The target is a PTS EIIA type-2 domain-containing protein from Chromatiales.

Target sequence: MNISEILEPGRVLGNVEARSKKRALEILSELLGHAGEECVANDIFENLVQREKLGCTALGRGVAVPHGRSPGLSGPAAAFVKLHEPVDFDAADGERVDLIFGLLVPEETTENQSAALADVTRLMADATLRGSLREATSSSTLYQLLADAADRLTT

Starting nanobody, numbered sequentially rather than by an antibody scheme: QVQLQESGGGLVQAGGSLRLSCAASGNIDIFNAMGWYRQAPGKEREFVAGITDGGITGYADSVKGRFTISRDNAKNTVYLQMNSLKPEDTAVYYCAVSAFANARIFPDEPYWGQGTQVTVSS

Predicted complex (target, then binder):
């Protein structure tokens, strides 16, 4: 699955204020859902929280990849949030997180999540990309950086 | 591709010890945690122990105090020292690696080894 095909500009948000993991997941859930449909965002939030209860989704280097399934989606979806200040994400090493890449698959899809998760992990392993994301001052620049990097992984 | 090579399994009397090893190679630069799962006949795989790059460990309750996990980051190798073995420890032990910074490794993300048999006779 190509990440650039499931990441839309409207689901990339920079300079986000969130003082807790819970608040960050709430914001991410709203981005992954449809605007104005709170029941869909609430279902997404519950699914992300249930996955986090099994253990944190921090990758290190200030990155987390919250992920799960949602019955409210017609296809796979991704969202990205850059926090203004890093937040505790329950990582075993105590490393805090400011770059959050959310991934959601429809509840009926069983095999896409592992491949998409591996691709996001490869994308976020790029230290140059992480540096560029942290220097970016607009959500549109964040989107372009992510889309360009995702396209390079598939070529 | 990630390749995981387990070794150290075998047959041992109850109360005895074994030391398992797992060496990781290939495209491993994105992994944060290494550890062990086990699967007894007719049961699902269960978490045993894990260790992060930074040396933070996690253990299943059933093995705490008896098993010790350690890691050599230069060799990308994880070790499981198993002491005071019981017949209920009999299982195939699988090496696992994960990208997440969590000492408890999840079943839905890790790459798995082929497994090594541990048999504890009563």
């Amino acid at each position: 699955m190509n990440i650039s095909e499931i990441l839309e500009p409207g689901r990339v948000l920079g300079n986000v204020e969130a003082r807790s993991k819970k608040r960050a997941l709430e914001i991410l859930s709203e981005l992954l859902g449809h605007a104005g449909e709170e029941c869909v965002a609430n279902d997404i939030f519950e699914n992300l929280v249930q996955r986090e209860k099994l253990g944190c989704t921090a990758l290190g280097r200030g990155v987390a990849v919250p992920h799960g399934r949602s019955p409210g989606l017609s296809g796979p979806a991704a969202a990205f949030v850059k926090l203004h200040e890093p937040v505790d994400f329950d990582a075993a090493d105590g490393e805090r997180v400011d770059l959050i890449f959310g991934l959601l698959v429809p509840e009926e899809t069983t095999e896409n999540q592992s491949a998409a998760l591996a691709d996001v992990t490869r994308l976020m392993a790029d230290a140059t990309l992480r540096g560029s994301l942290r220097e970016a001052t607009s959500s549109s620049t964040l989107y372009q950086l992510l889309a360009d990097a995702a396209d390079r992984l598939t070529t | 591709q990630v390749q995981l090579q387990e070794s150290g399994g075998g047959l041992v009397q109850a109360g005895g010890s074994l030391r398992l090893s797992c060496a990781a190679s290939g495209n491993i630069d994105i992994f944060n945690a290494m550890g062990w799962y086990r699967q007894a006949p007719g049961k699902e795989r269960e978490f045993v122990a894990g260790i992060t790059d930074g040396g933070i460990t996690g253990y299943a309750d059933s093995v705490k105090g008896r098993f010790t996990i350690s890691r050599d980051n230069a060799k990308n190798t994880v070790y499981l020292q198993m002491n005071s073995l019981k017949p209920e420890d009999t299982a195939v032990y699988y090496c696992a690696v994960s990208a997440f910074a969590n000492a408890r490794i999840f079943p839905d993300e890790p790459y798995w080894g082929q497994g090594t048999q541990v048999t504890v006779s009563s």

All structures and binding changes here are computed predictions, and none comes from a laboratory measurement.

The first round, P110A in the binder's CDR3, comes out ahead of the starting design in the prediction. Neither proline nor alanine holds a steady contact with the target, but the pose shifts. Binder I30 now meets target A125, binder A99 reaches target T121, and binder F100 adds target V65. In exchange, binder I56 leaves target A92, and binder A101 loses its backbone hydrogen bonds to target A58 and A92. The benefit is probably indirect: proline restricts the backbone and has no amide hydrogen, so removing it may let the loop settle differently. This design becomes the reference.

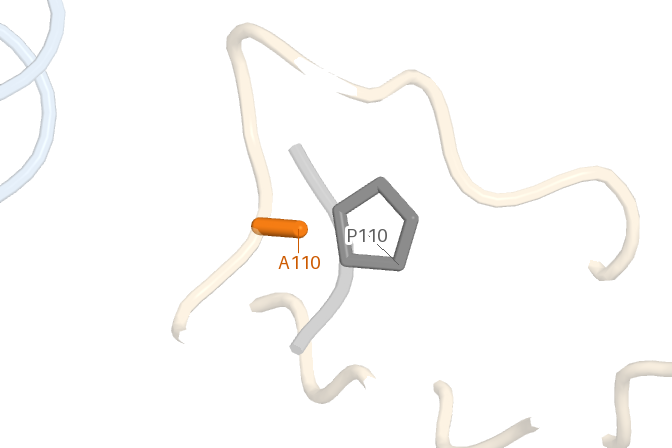
P110A is shown with no target residue near enough to draw; in the close-ups the old side chain is gray, the new one orange and target residues blue. These views use one predicted model apiece and draw its polar contacts as dashes; some don't hold up in repeat predictions, and the text doesn't count them.

I30A, in CDR1, leaves predicted binding about where it was. The isoleucine rests against target A125, whereas alanine finds no lasting partner. Elsewhere, binder D108 gains packing against target N112 and hydrogen bonds to the backbone of target Q113. Either the A125 contact is worth little or these gains offset its loss. The reference keeps I30.

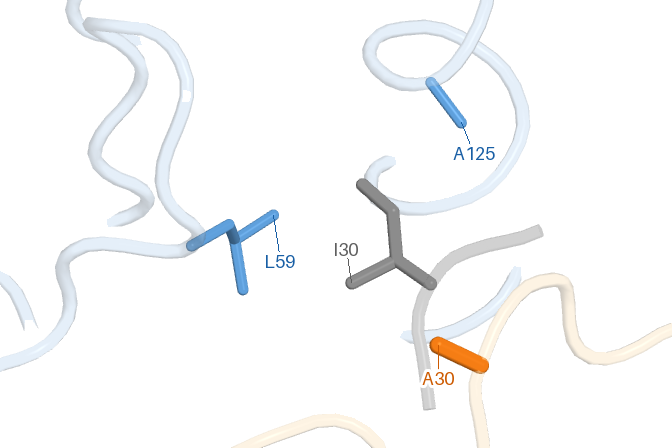
I30A is shown with target L59 and A125.

I30M+A99V+F100N also comes out level with the reference in the prediction. Methionine lies against target T121 instead of A125, and valine against target L117 and A118 instead of T121. The phenylalanine ring spreads over target T57, L59, V65, H67, L117 and T121, a largely nonpolar patch, while the small, polar asparagine only grazes R51, L59, H67 and L117. Binder D108 again picks up target N112 and Q113, and binder N32 loses its hydrogen bond to the backbone of target L59. Gains and losses may be cancelling, and none of these substitutions is kept.

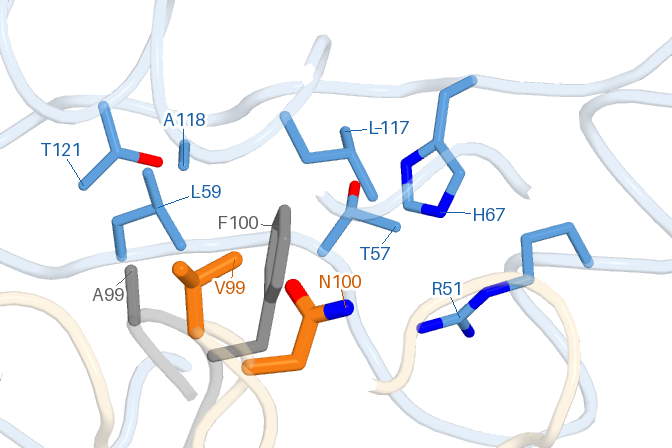
F100N and A99V are shown with target R51, T57, L59, H67, L117, A118 and T121.

E109H, in CDR3, is predicted to impair binding severely. The glutamate forms a salt bridge with target R51, hydrogen-bonds to target H67 and lies along target L117. With histidine, the binder cannot be placed reliably, so there are no new contacts to read. A shorter, mostly neutral side chain is presumably a poor replacement for a carboxylate facing an arginine. E109 stays.

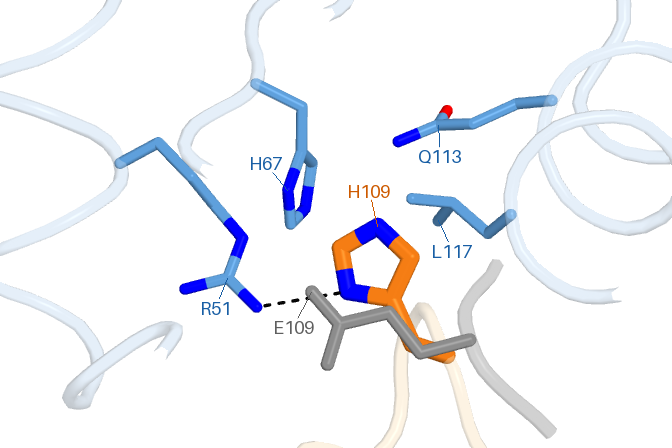
E109H is shown with target R51, H67, Q113 and L117.

A99V on its own comes out far ahead in the prediction. Alanine touches only target T121, while the branched valine spans T121 and L59, plausibly filling a hydrophobic gap between a helix and a loop of the target. The pose shifts again: binder I30 trades target A125 for A118 and T121, the backbone of binder N27 hydrogen-bonds to target R122, and binder N32 lets go of the target L59 backbone. Since the same valine brought no net gain alongside I30M and F100N, those companions probably masked it, and the loss of the ring is the likelier cause. The reference now carries P110A+A99V.

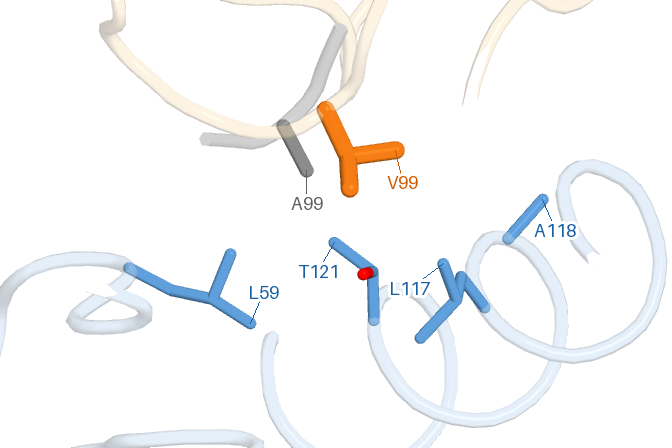
A99V is shown with target L59, L117, A118 and T121.

E109Y is expected to hurt badly. Tyrosine still leans on target R51 and L117, but the salt bridge and the hydrogen bond to target H67 are gone. The disturbance spreads along CDR3, as binder F100 loses target V65 and binder N102 loses both target G55 and its hydrogen bond to the C56 backbone. Covering similar surface apparently cannot replace the glutamate's polar interactions, and the substitution is dropped.

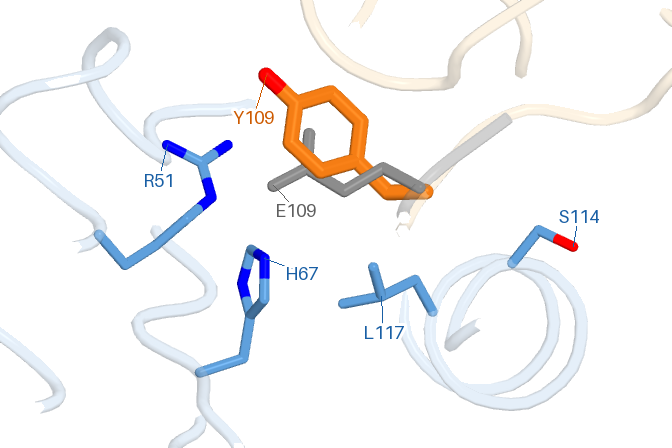
E109Y is shown with target R51, H67, S114 and L117.

In the next round, N27Y+I30E+F100H falls far behind the reference in the prediction. Tyrosine keeps contact with target R122 but without the backbone hydrogen bond. Glutamate finds no steady partner where isoleucine covered target A118, T121 and R122. Histidine retains target T57 and H67 but gives up L59, V65 and L117, the hydrophobic part of the phenylalanine's site. Binder D29 gains a salt bridge to target R61 and contact with T121, and binder F31 meets target G60, yet these do not rescue the design. Lost nonpolar packing is a reasonable explanation, though no single substitution can be blamed. The reference stands.

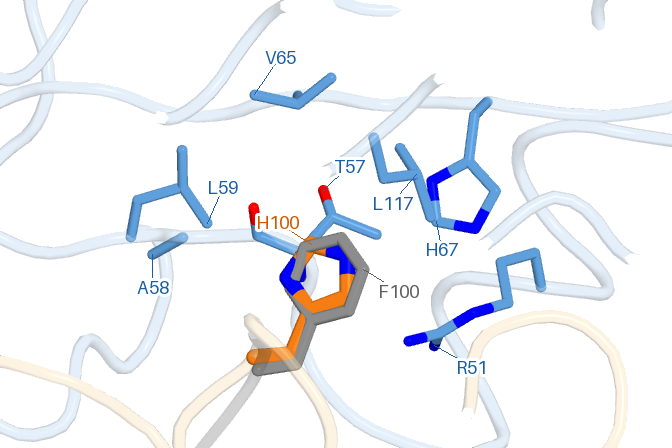
F100H is shown with target R51, T57, A58, L59, V65, H67 and L117.

Y111H, in CDR3, makes no appreciable difference to the prediction. Tyrosine sits against S114 and A118 on a target helix, whereas histidine merely brushes S114. The backbone hydrogen bond from binder N27 to target R122 also disappears, which suggests that neither it nor the tyrosine's packing bears much load. Y111 is retained.

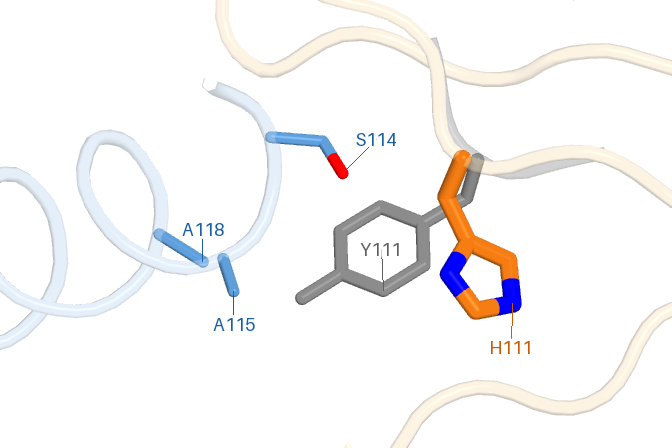
Y111H is shown with target S114, A115 and A118.

D53R+I56S+F106L is predicted to improve binding. Binder positions 53 and 56, in CDR2, have no persistent target contact before or after. In CDR3, leucine lies against target R51 and L54 just as phenylalanine did, so that site does not seem to need an aromatic ring. The only other change is that binder F100 loses target V65. The contacts do not explain the gain, and the credit belongs to the set, which passes into the reference whole.

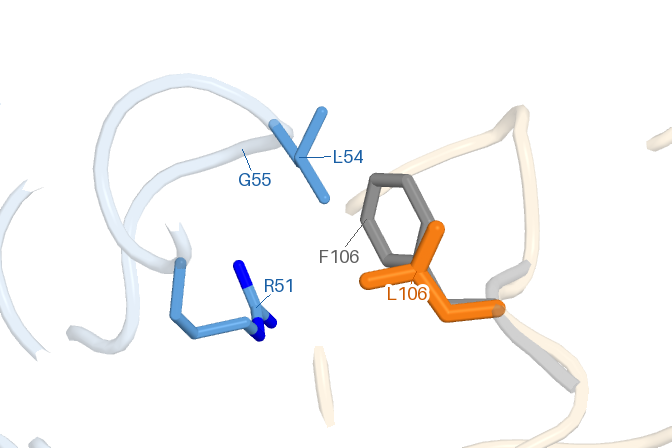
F106L is shown with target R51, L54 and G55.

With E109A, the design comes out far behind in the prediction. Alanine only skims target S114 and L117, with no salt bridge to R51 and no hydrogen bond to H67. As with tyrosine here, binder N102 detaches from target G55 and C56, hinting that the glutamate also holds the loop in register. Binder N27 gains packing against target R122, evidently too little to compensate. Since a small replacement fares as poorly as bulky ones, the missing carboxylate is the likely common cause, and the reference keeps it.

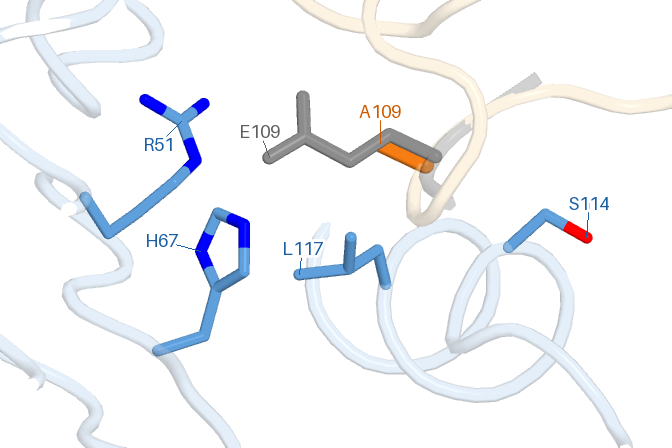
E109A is shown with target R51, H67, S114 and L117.

Y111L is expected neither to help nor to hurt. Leucine makes only glancing contact with target S114, where tyrosine covered S114 and A118. A polar ring and an aliphatic side chain are thus both tolerated, which marks this as a probably permissive position. The reference is unchanged.

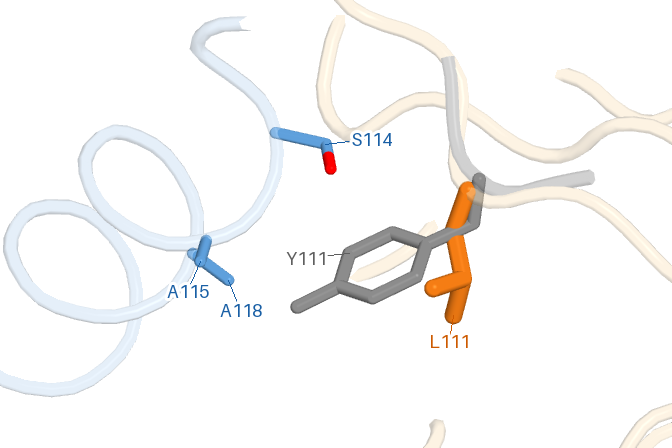
Y111L is shown with target S114, A115 and A118.

The reversion V99A is predicted to impair binding greatly. Alanine keeps target T121 but no longer reaches L59, and binder E109 slips off target L117. Binder F100 regains target V65, a contact that does not seem to track the outcome. The round mirrors the earlier gain from valine and supports the idea that bridging target L59 and T121 matters in this background too. V99 stays.

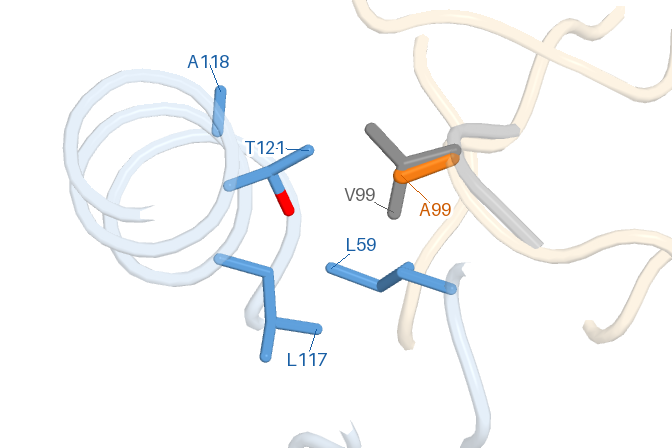
V99A is shown with target L59, L117, A118 and T121.

N27Y+V99Q+Y111H comes out behind in the prediction. Tyrosine settles onto target T121 and R122, where asparagine hardly touched R122, and histidine keeps target S114 but not A118. Glutamine retains the valine's contact with target L59, adds L117, and hydrogen-bonds to T121 and the L117 backbone. Meanwhile binder I30 loses target R122, binder E109 loses target L117, and binder F100 regains target V65. Y111H alone was neutral on an earlier reference, so suspicion falls on the other two substitutions. Perhaps the new hydrogen bonds do not repay the cost of burying an amide among leucines. The set is discarded.

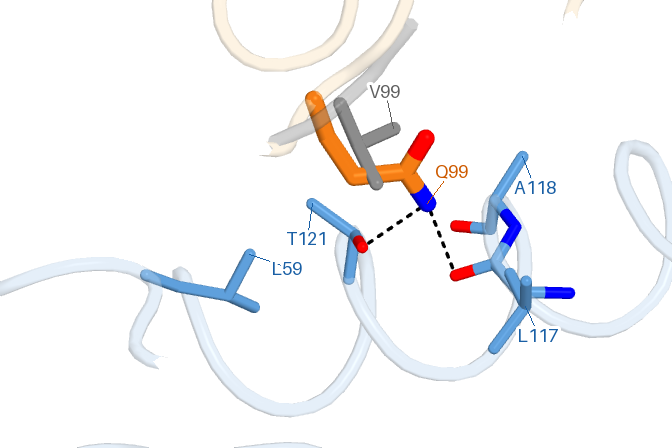
V99Q is shown with target L59, L117, A118 and T121.

N27Q+V99L+E109L is expected to hurt a great deal. No trustworthy arrangement of the complex emerges, so the new side chains cannot be assigned contacts. Removing the glutamate's links to target R51 and H67 could be enough, given the other substitutions at binder position 109. The round therefore says little about glutamine at 27 or leucine at 99, and nothing is carried forward.

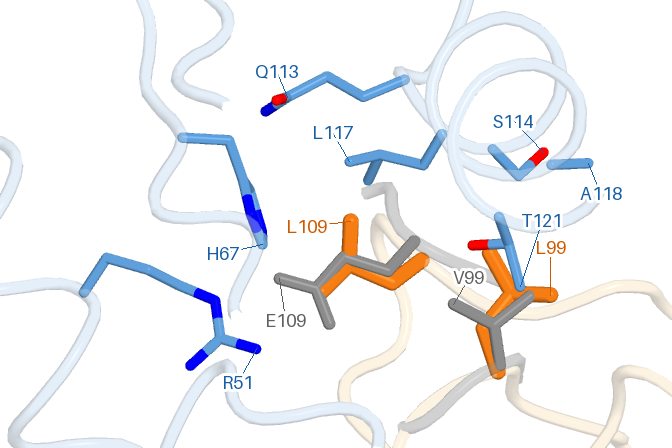
E109L and V99L are shown with target R51, H67, Q113, S114, L117, A118 and T121.

V99P is predicted to impair binding. Like alanine, proline holds target T121 but misses L59, and binder E109 again loses its packing against target L117. Proline is nonpolar and close to valine in size, but its ring folds back onto the backbone and constrains it, so shape and reach probably matter as well as hydrophobicity. The reference keeps valine.

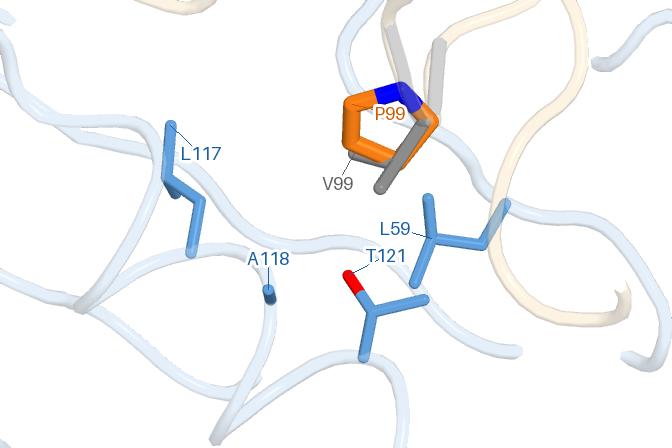
V99P is shown with target L59, L117, A118 and T121.

The best design overall is D53R+I56S+A99V+F106L+P110A, which comes out far ahead of the start in the prediction and has a confidently modelled interface.

Final sequence: QVQLQESGGGLVQAGGSLRLSCAASGNIDIFNAMGWYRQAPGKEREFVAGITRGGSTGYADSVKGRFTISRDNAKNTVYLQMNSLKPEDTAVYYCAVSVFANARILPDEAYWGQGTQVTVSS

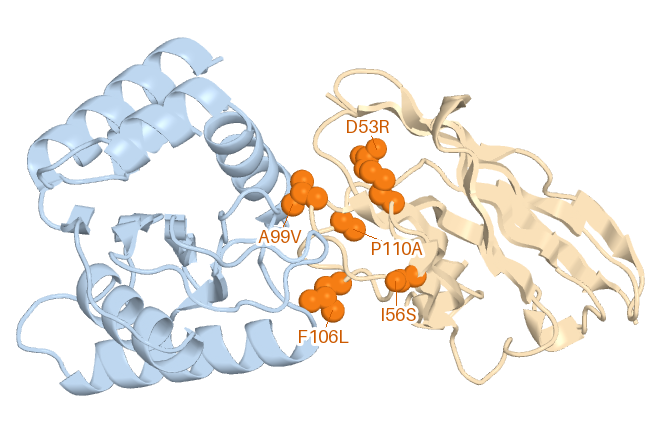
The whole final complex is shown with the target pale blue, the binder pale orange and the side chains that differ from the start as orange spheres.

Against this target, the predictions favor an interface carried by CDR3, with a charged anchor beside a hydrophobic patch. The clearest preferences are glutamate at binder position 109, paired with target R51 and H67, and valine at 99, spanning target L59 and T121. Phenylalanine at binder position 100 appears to suit target T57, L59, H67 and L117, though its polar replacements came only in combinations. Alanine is favored over proline at binder position 110, and in the final model its backbone hydrogen-bonds to target N112 and S114.

Around that core, binder L106 offers a nonpolar surface to target R51 and L54, as binder I30 does to target A118, T121 and R122. Binder D108 forms a salt bridge with target R69 and hydrogen bonds with Q113, binder N102 bonds to the target C56 backbone, and the backbone of binder P107 bonds to target N112, although these three positions were never varied. Binder position 111 looks tolerant, and positions 53 and 56 make no steady contact. The predictions argue against losing the carboxylate at binder position 109, against alanine or proline at 99 and, less certainly, against polar side chains at 99 or 100, even when they bring extra hydrogen bonds.